Q: The target is probable prefoldin subunit 1 from Dictyostelium discoideum: MEILDKQAFFETREKLYTLSRSLNIIKQRIQIAENDRKKCLITINELESLSSETKTYKAVGKMFVISPMTSLKTELKQQVQKDEEDVKGLINQSKYIDAQITDTERSLNELVRKK

The starting minibinder is: PTPEERMEAFHQYLDRHGTMDDLKGAIIFGLNAAGGLEAVRDALRAMRTASKEELQAMLREAGELMERQ

Predicted complex (target, then binder):
Amino acid sequence: MEILDKQAFFETREKLYTLSRSLNIIKQRIQIAENDRKKCLITINELESLSSETKTYKAVGKMFVISPMTSLKTELKQQVQKDEEDVKGLINQSKYIDAQITDTERSLNELVRKK
Amino acid sequence: PTPEERMEAFHQYLDRHGTMDDLKGAIIFGLNAAGGLEAVRDALRAMRTASKEELQAMLREAGELMERQ
């Protein structure tokens, strides 16, 4: 294996490393959003199992504030929708980064002569 | 009053006047705000068989977690 241009090879390899790190960060953000979505769905399900006369409280800052159950469910459903939109956007970003990785790997291969 | 005094007043109010469902709602929403997915899942399992006194203790724990955000 022979490197045809050491400077270009080195720079291309550094680019590939940076892209791979960016992909890992995006995957972590997807996992965070999916876990938050699941948490919100579980919370909605529990609220629906409580009696209709239950007094419910919202966490505001470091304090509990009385809030209608219907308002809390609406806020949770809106958060679920936001998490779903975040996941879709992050998946699209990951596809873009995957394409850049593929292109960078091809460039790296062209800088090397195999026997 | 201090934030700590207001939180204690909240706990005392629910200890006196809260139903079991009132306590469950506060616990779950507190953990949704301050805890993770596994904390919420664990709390749901524990609440199925919890006494009122256990629910009151769980709510105090959730309040402490919120204070440490």
């Amino acid at each position: 294996m022979e490197i045809l241009d050491k400077q270009a090879f080195f720079e291309t390899r550094e680019k590939l490393y940076t892209l791979s790190r960016s992909l890992n960060i995006i995957k972590q953000r997807i996992q965070i959003a999916e876990n938050d979505r699941k948490k919100c769905l579980i919370t909605i399900n529990e609220l629906e199992s409580l009696s209709s006369e239950t007094k419910t409280y919202k966490a505001v800052g470091k304090m509990f504030v009385i809030s209608p159950m219907t308002s809390l469910k609406t806020e949770l459903k809106q958060q679920v929708q936001k998490d779903e939109e975040d996941v879709k956007g992050l998946i699209n970003q990951s596809k873009y980064i995957d394409a850049q990785i593929t292109d960078t790997e091809r460039s790296l291969n062209e800088l090397v002569r195999k026997k | 009053p201090t934030p700590e005094e207001r939180m204690e007043a909240f706990h005392q109010y629910l200890d006196r006047h809260g139903t079991m469902d009132d306590l469950k709602g506060a616990i779950i929403f507190g953990l949704n705000a301050a805890g993770g997915l596994e904390a919420v899942r664990d709390a749901l399992r524990a609440m199925r068989t919890a006494s009122k006194e256990e629910l009151q203790a769980m709510l105090r724990e959730a309040g402490e977690l919120m204070e440490r955000q």

A: All structures and changes in binding described here are computed predictions, not measurements.

Q: What happens with Leu37 to Gln, in the binder's third helix?

A: Predicted binding is far weaker. Leu37 rests against the target's Asn35, Lys38 and Lys39, whereas the Gln design cannot be placed reliably, so its contacts offer no explanation. The starting sequence remains the template, the best design so far.

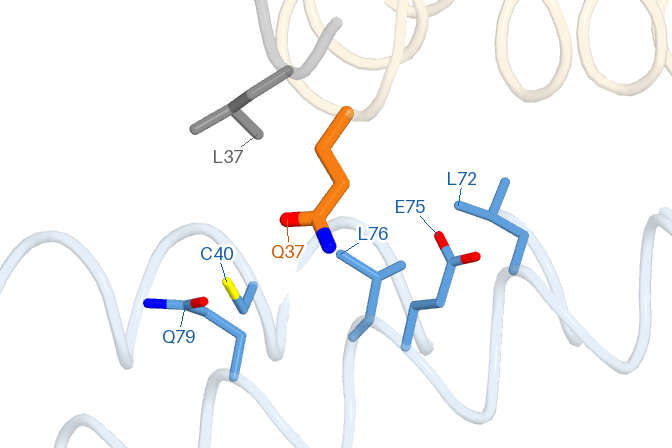
Leu37 to Gln near target Cys40, Leu72 and Leu76, with the old binder overlaid on the new pose, the old side chain gray, the new one orange and target residues blue. These views use one predicted model apiece and draw its polar contacts as dashes; some don't hold up in repeat predictions, and the text doesn't count them.

Q: And Leu37 to His together with Leu59 to Phe, in the fourth helix?

A: This design underperforms badly in silico and is dropped. Binder Leu59 normally touches the target's Phe64, but no dependable pose emerges for the pair. Either mutation, or both, could be responsible.

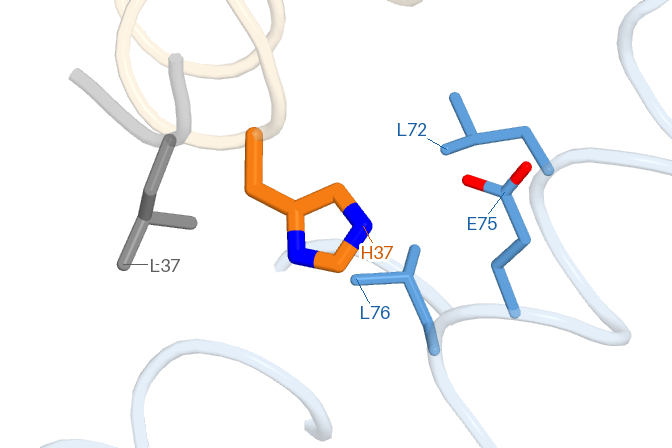
Leu37 to His near target Leu72, Glu75 and Leu76, with the old binder overlaid on the new pose.

Q: What about Leu14 to Met, in the first helix?

A: Computed binding goes up slightly, and Met14 enters the template. Both side chains lie against Tyr57 on a target strand. Flexible methionine may fit the ring a little better, although binder Lys24 and Glu67 lose interactions elsewhere.

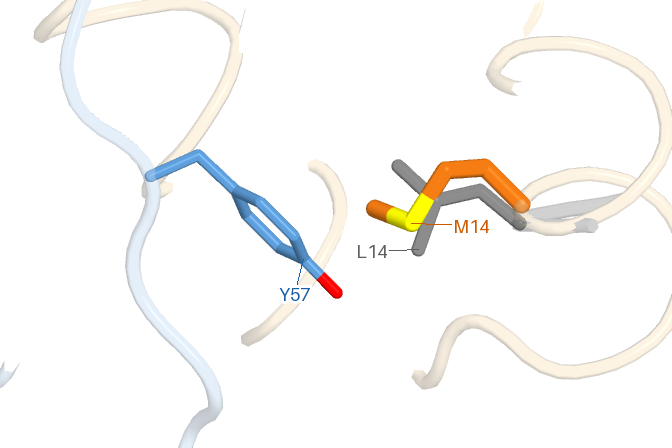
Leu14 to Met beside target Tyr57.

Q: How does Arg41 to Phe fare in the third helix?

A: It slightly underperforms in silico, so Arg41 stays. Arginine grazes the target's Lys38 and Ile42, and phenylalanine only brushes Ile42. The swap probably leaves a hydrophobic ring with little to bury itself against.

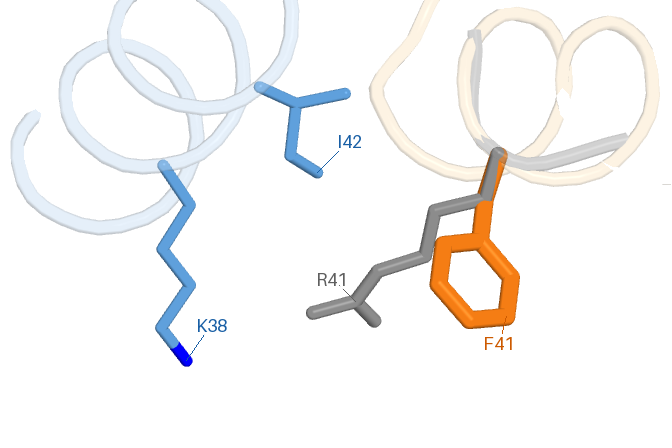
Arg41 to Phe with target Lys38 and Ile42.

Q: What does Glu67 to Tyr do, near the binder's C-terminus?

A: Predicted binding is weaker, and the template is unchanged. Glutamate hardly reaches the target's Lys62, while tyrosine lies against it and adds a backbone hydrogen bond. However, binder Asn32 and Leu37 lose their packing with target Lys39, which may outweigh the local gain.

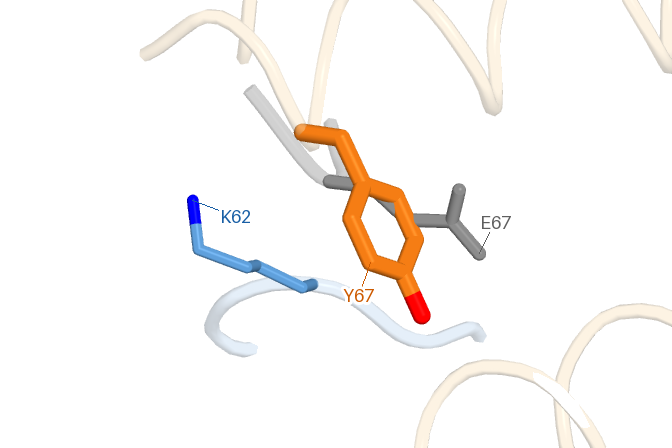
Glu67 to Tyr beside target Lys62.

Q: And Arg6 to Thr, in the first helix?

A: Computed binding is essentially unchanged, and Arg6 is kept. Either residue contacts the target's Met63, suggesting that this spot needs neither a long side chain nor a positive charge.

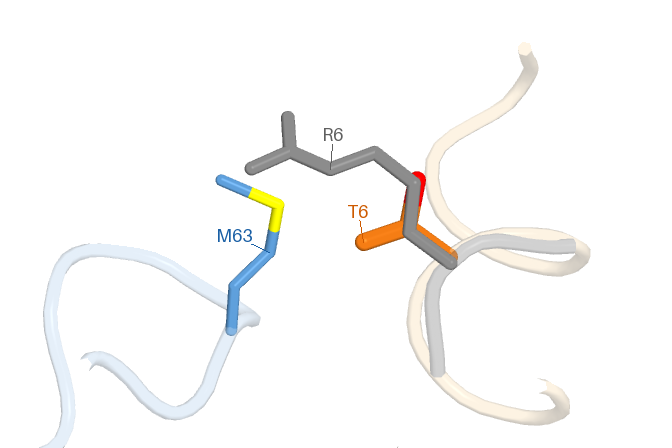
Arg6 to Thr beside target Met63.

Q: What comes of Leu37 to Tyr?

A: The design is about level with the template in silico, so leucine stays. Tyrosine keeps the contacts with target Lys38 and Lys39 and trades Asn35 for Ile42. Binder Gly35 loses its backbone hydrogen bond to Lys39, while binder Lys24 and Glu67 regain their interactions, so the changes may cancel.

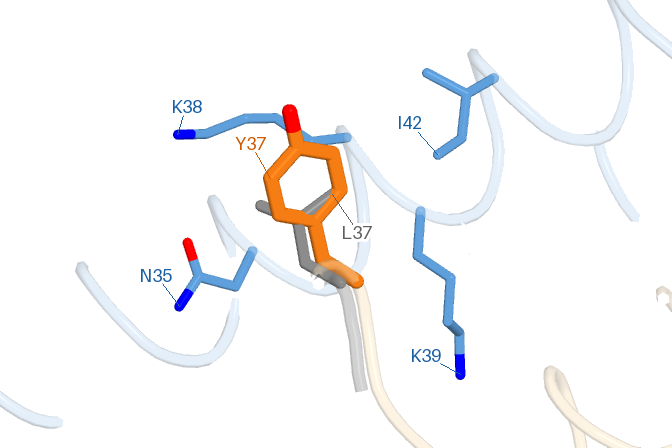
Leu37 to Tyr among target Asn35, Lys38, Lys39 and Ile42.

Q: Suppose the second helix takes both Asp21 to Tyr and Ile28 to Tyr?

A: Computed binding goes down sharply, and neither is retained. In the template, Asp21 hydrogen-bonds to the target's Ser51 and touches its Leu50 and Thr54, while Ile28 meets target Thr43 and Glu46. The new design has no trustworthy pose. Lost hydrogen bonds or crowding by the rings could explain this, but the two mutations cannot be separated.

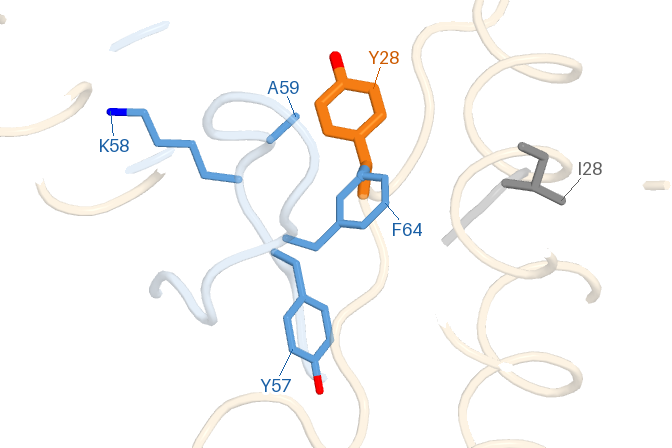
Ile28 to Tyr near target Tyr57, Lys58, Ala59 and Phe64, with the old binder overlaid on the new pose.

Q: What about Leu59 to Ile by itself?

A: Predicted binding is much weaker, so Leu59 remains. Leucine sits against target Phe64, and with isoleucine the binder's placement becomes uncertain. Since the design containing Phe59 also fares poorly, this position may need leucine's particular shape as well as its hydrophobicity.

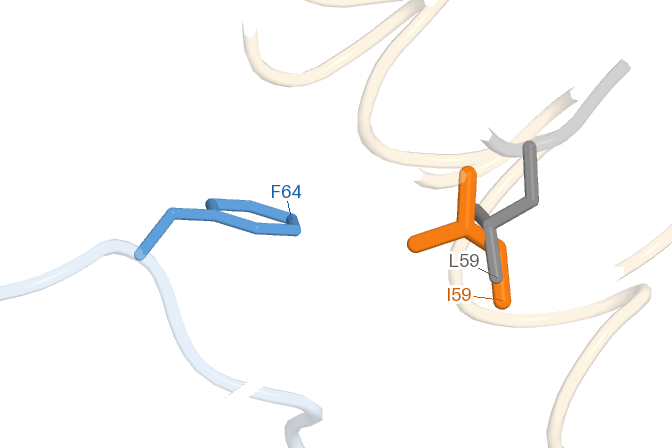
Leu59 to Ile beside target Phe64.

Q: How do Ile28 to Leu and Glu67 to Leu do together?

A: The pair outperforms the template in silico, and both are carried forward. Leu28 keeps contact with target Glu46 but leaves Thr43. Leu67 leans on target Lys62, perhaps along its hydrocarbon stem, and makes a backbone hydrogen bond to it. Binder Pro3 also reaches Lys62, and binder Lys24 returns to target Leu50. Neither mutation can take the credit alone, especially as Tyr67 makes similar contacts without a net benefit.

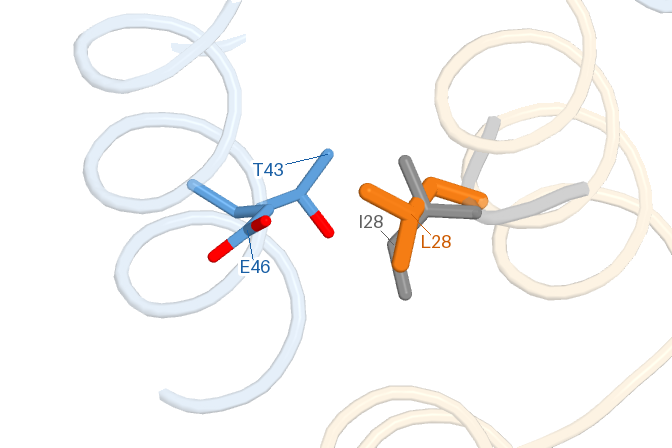
Ile28 to Leu with target Thr43 and Glu46.

Q: And Phe29 to Met, in the second helix?

A: Predicted binding is slightly stronger, making this the template. Phenylalanine touches the target's Leu47, Leu72 and Leu76, and methionine only Leu72. The contacts do not explain the gain, though a flexible chain may sit more easily on this hydrophobic patch.

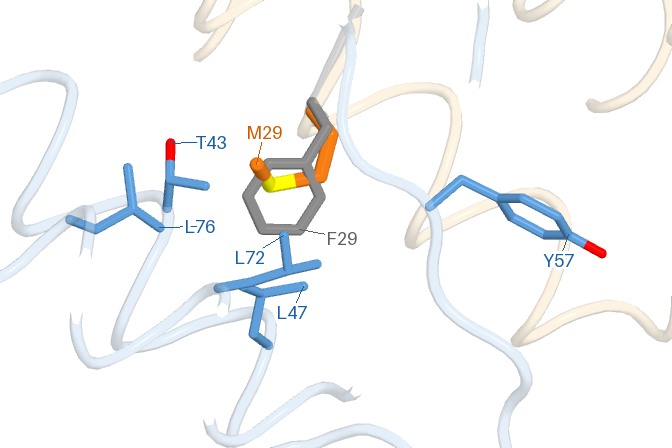
Phe29 to Met with target Leu47, Tyr57, Leu72 and Leu76.

Q: What does Asn32 to Leu do, further along that helix?

A: Computed binding holds about steady, and Asn32 is kept. Leucine gives up asparagine's hydrogen bond and packing with target Thr43, picks up Cys40, and preserves both the packing and the backbone hydrogen bond with Lys39. New nonpolar contact may make up for the lost polar one.

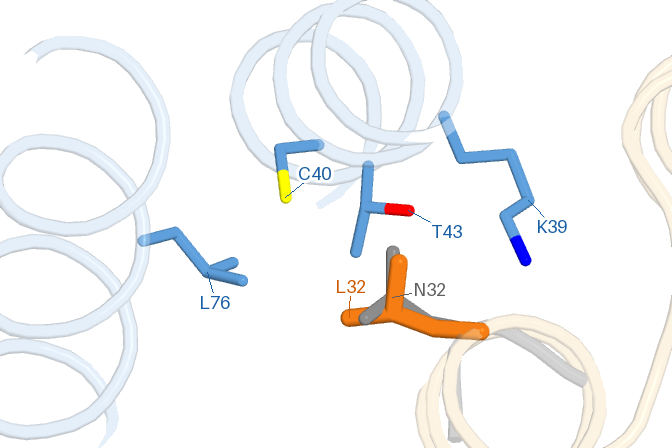
Asn32 to Leu with target Lys39, Cys40, Thr43 and Leu76.

Q: What about Phe10 to Val in the first helix, with Asp22 to Phe in the second?

A: That design underperforms in silico and is set aside. Val10 still touches target Tyr57 and Phe64, with a smaller side chain. Phe22 replaces aspartate's hydrogen bond to the target's Lys55 backbone with packing along Lys55, Thr56 and Tyr57 and a backbone hydrogen bond to Thr56. Meanwhile, binder Met66 and Leu67 lose their packing with target Lys62. The binder may shift toward one patch at another's expense, through either mutation or both.

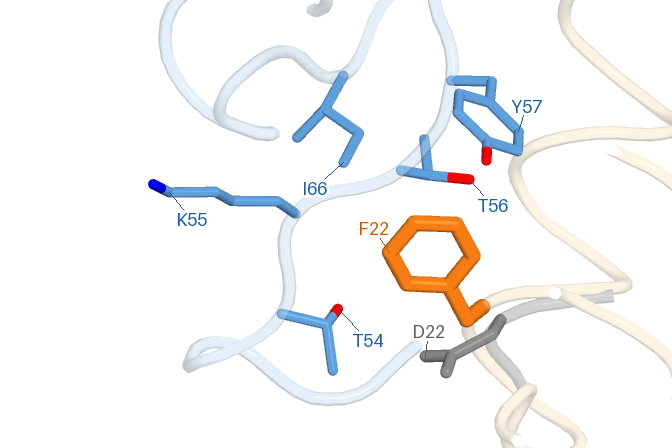
Asp22 to Phe with target Thr54, Lys55, Thr56 and Tyr57.

Q: And Leu37 to Asp?

A: Predicted binding is about the same, and the template stands. Aspartate loses leucine's contacts with target Asn35 and Lys38 but keeps Lys39, to which binder Gly35 regains a backbone hydrogen bond. A negative charge near the lysines may offset the reduced packing.

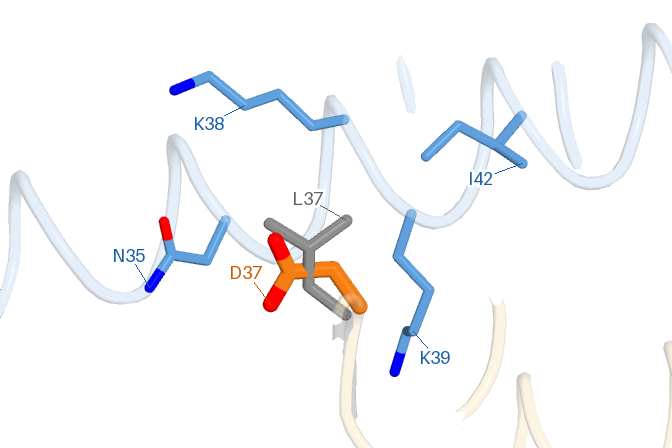
Leu37 to Asp among target Asn35, Lys38, Lys39 and Ile42.

Q: Which design is best overall?

A: The one combining Leu14 to Met, Ile28 to Leu, Phe29 to Met and Glu67 to Leu. Its predicted binding is far stronger than the starting design's, and its interface is modelled with confidence: PTPEERMEAFHQYMDRHGTMDDLKGAILMGLNAAGGLEAVRDALRAMRTASKEELQAMLREAGELMLRQ

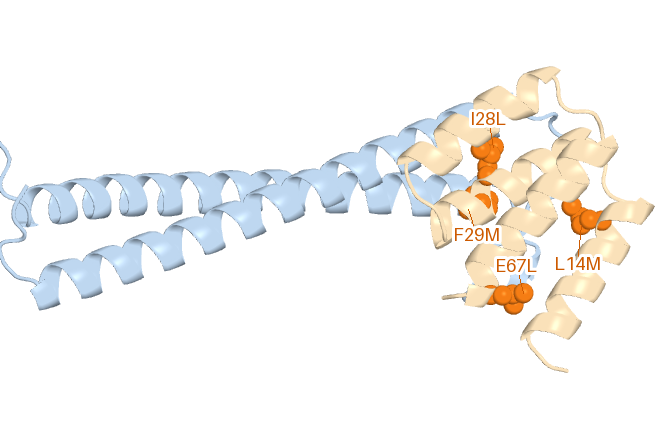
The whole final complex, with the target pale blue, the binder pale orange and side chains that differ from the start as orange spheres.

Q: So what does this target want from a binder?

A: The predictions favor hydrophobic cover for the target's strand residues Tyr57, Met63 and Phe64, supplied by binder Met7, Phe10, Met14, Leu59 and Met66. They slightly prefer methionine at binder positions 14 and 29, and favor leucines at 28 and 67 as a pair. Binder Asp21 and Asp22 provide hydrogen bonds to the target's loop backbone at Ser51 and Lys55, though neither is varied alone.

There is more freedom at binder position 6, which takes Arg or Thr, and around target Lys39, where binder position 32 takes Asn or Leu and 37 takes Leu, Tyr or Asp. The predictions argue against Gln37, Ile59, Tyr67 and, mildly, Phe41 in the binder, and against the pairs His37 with Phe59, Tyr21 with Tyr28, and Val10 with Phe22. Extra contacts from a new aromatic ring are no guarantee of stronger computed binding.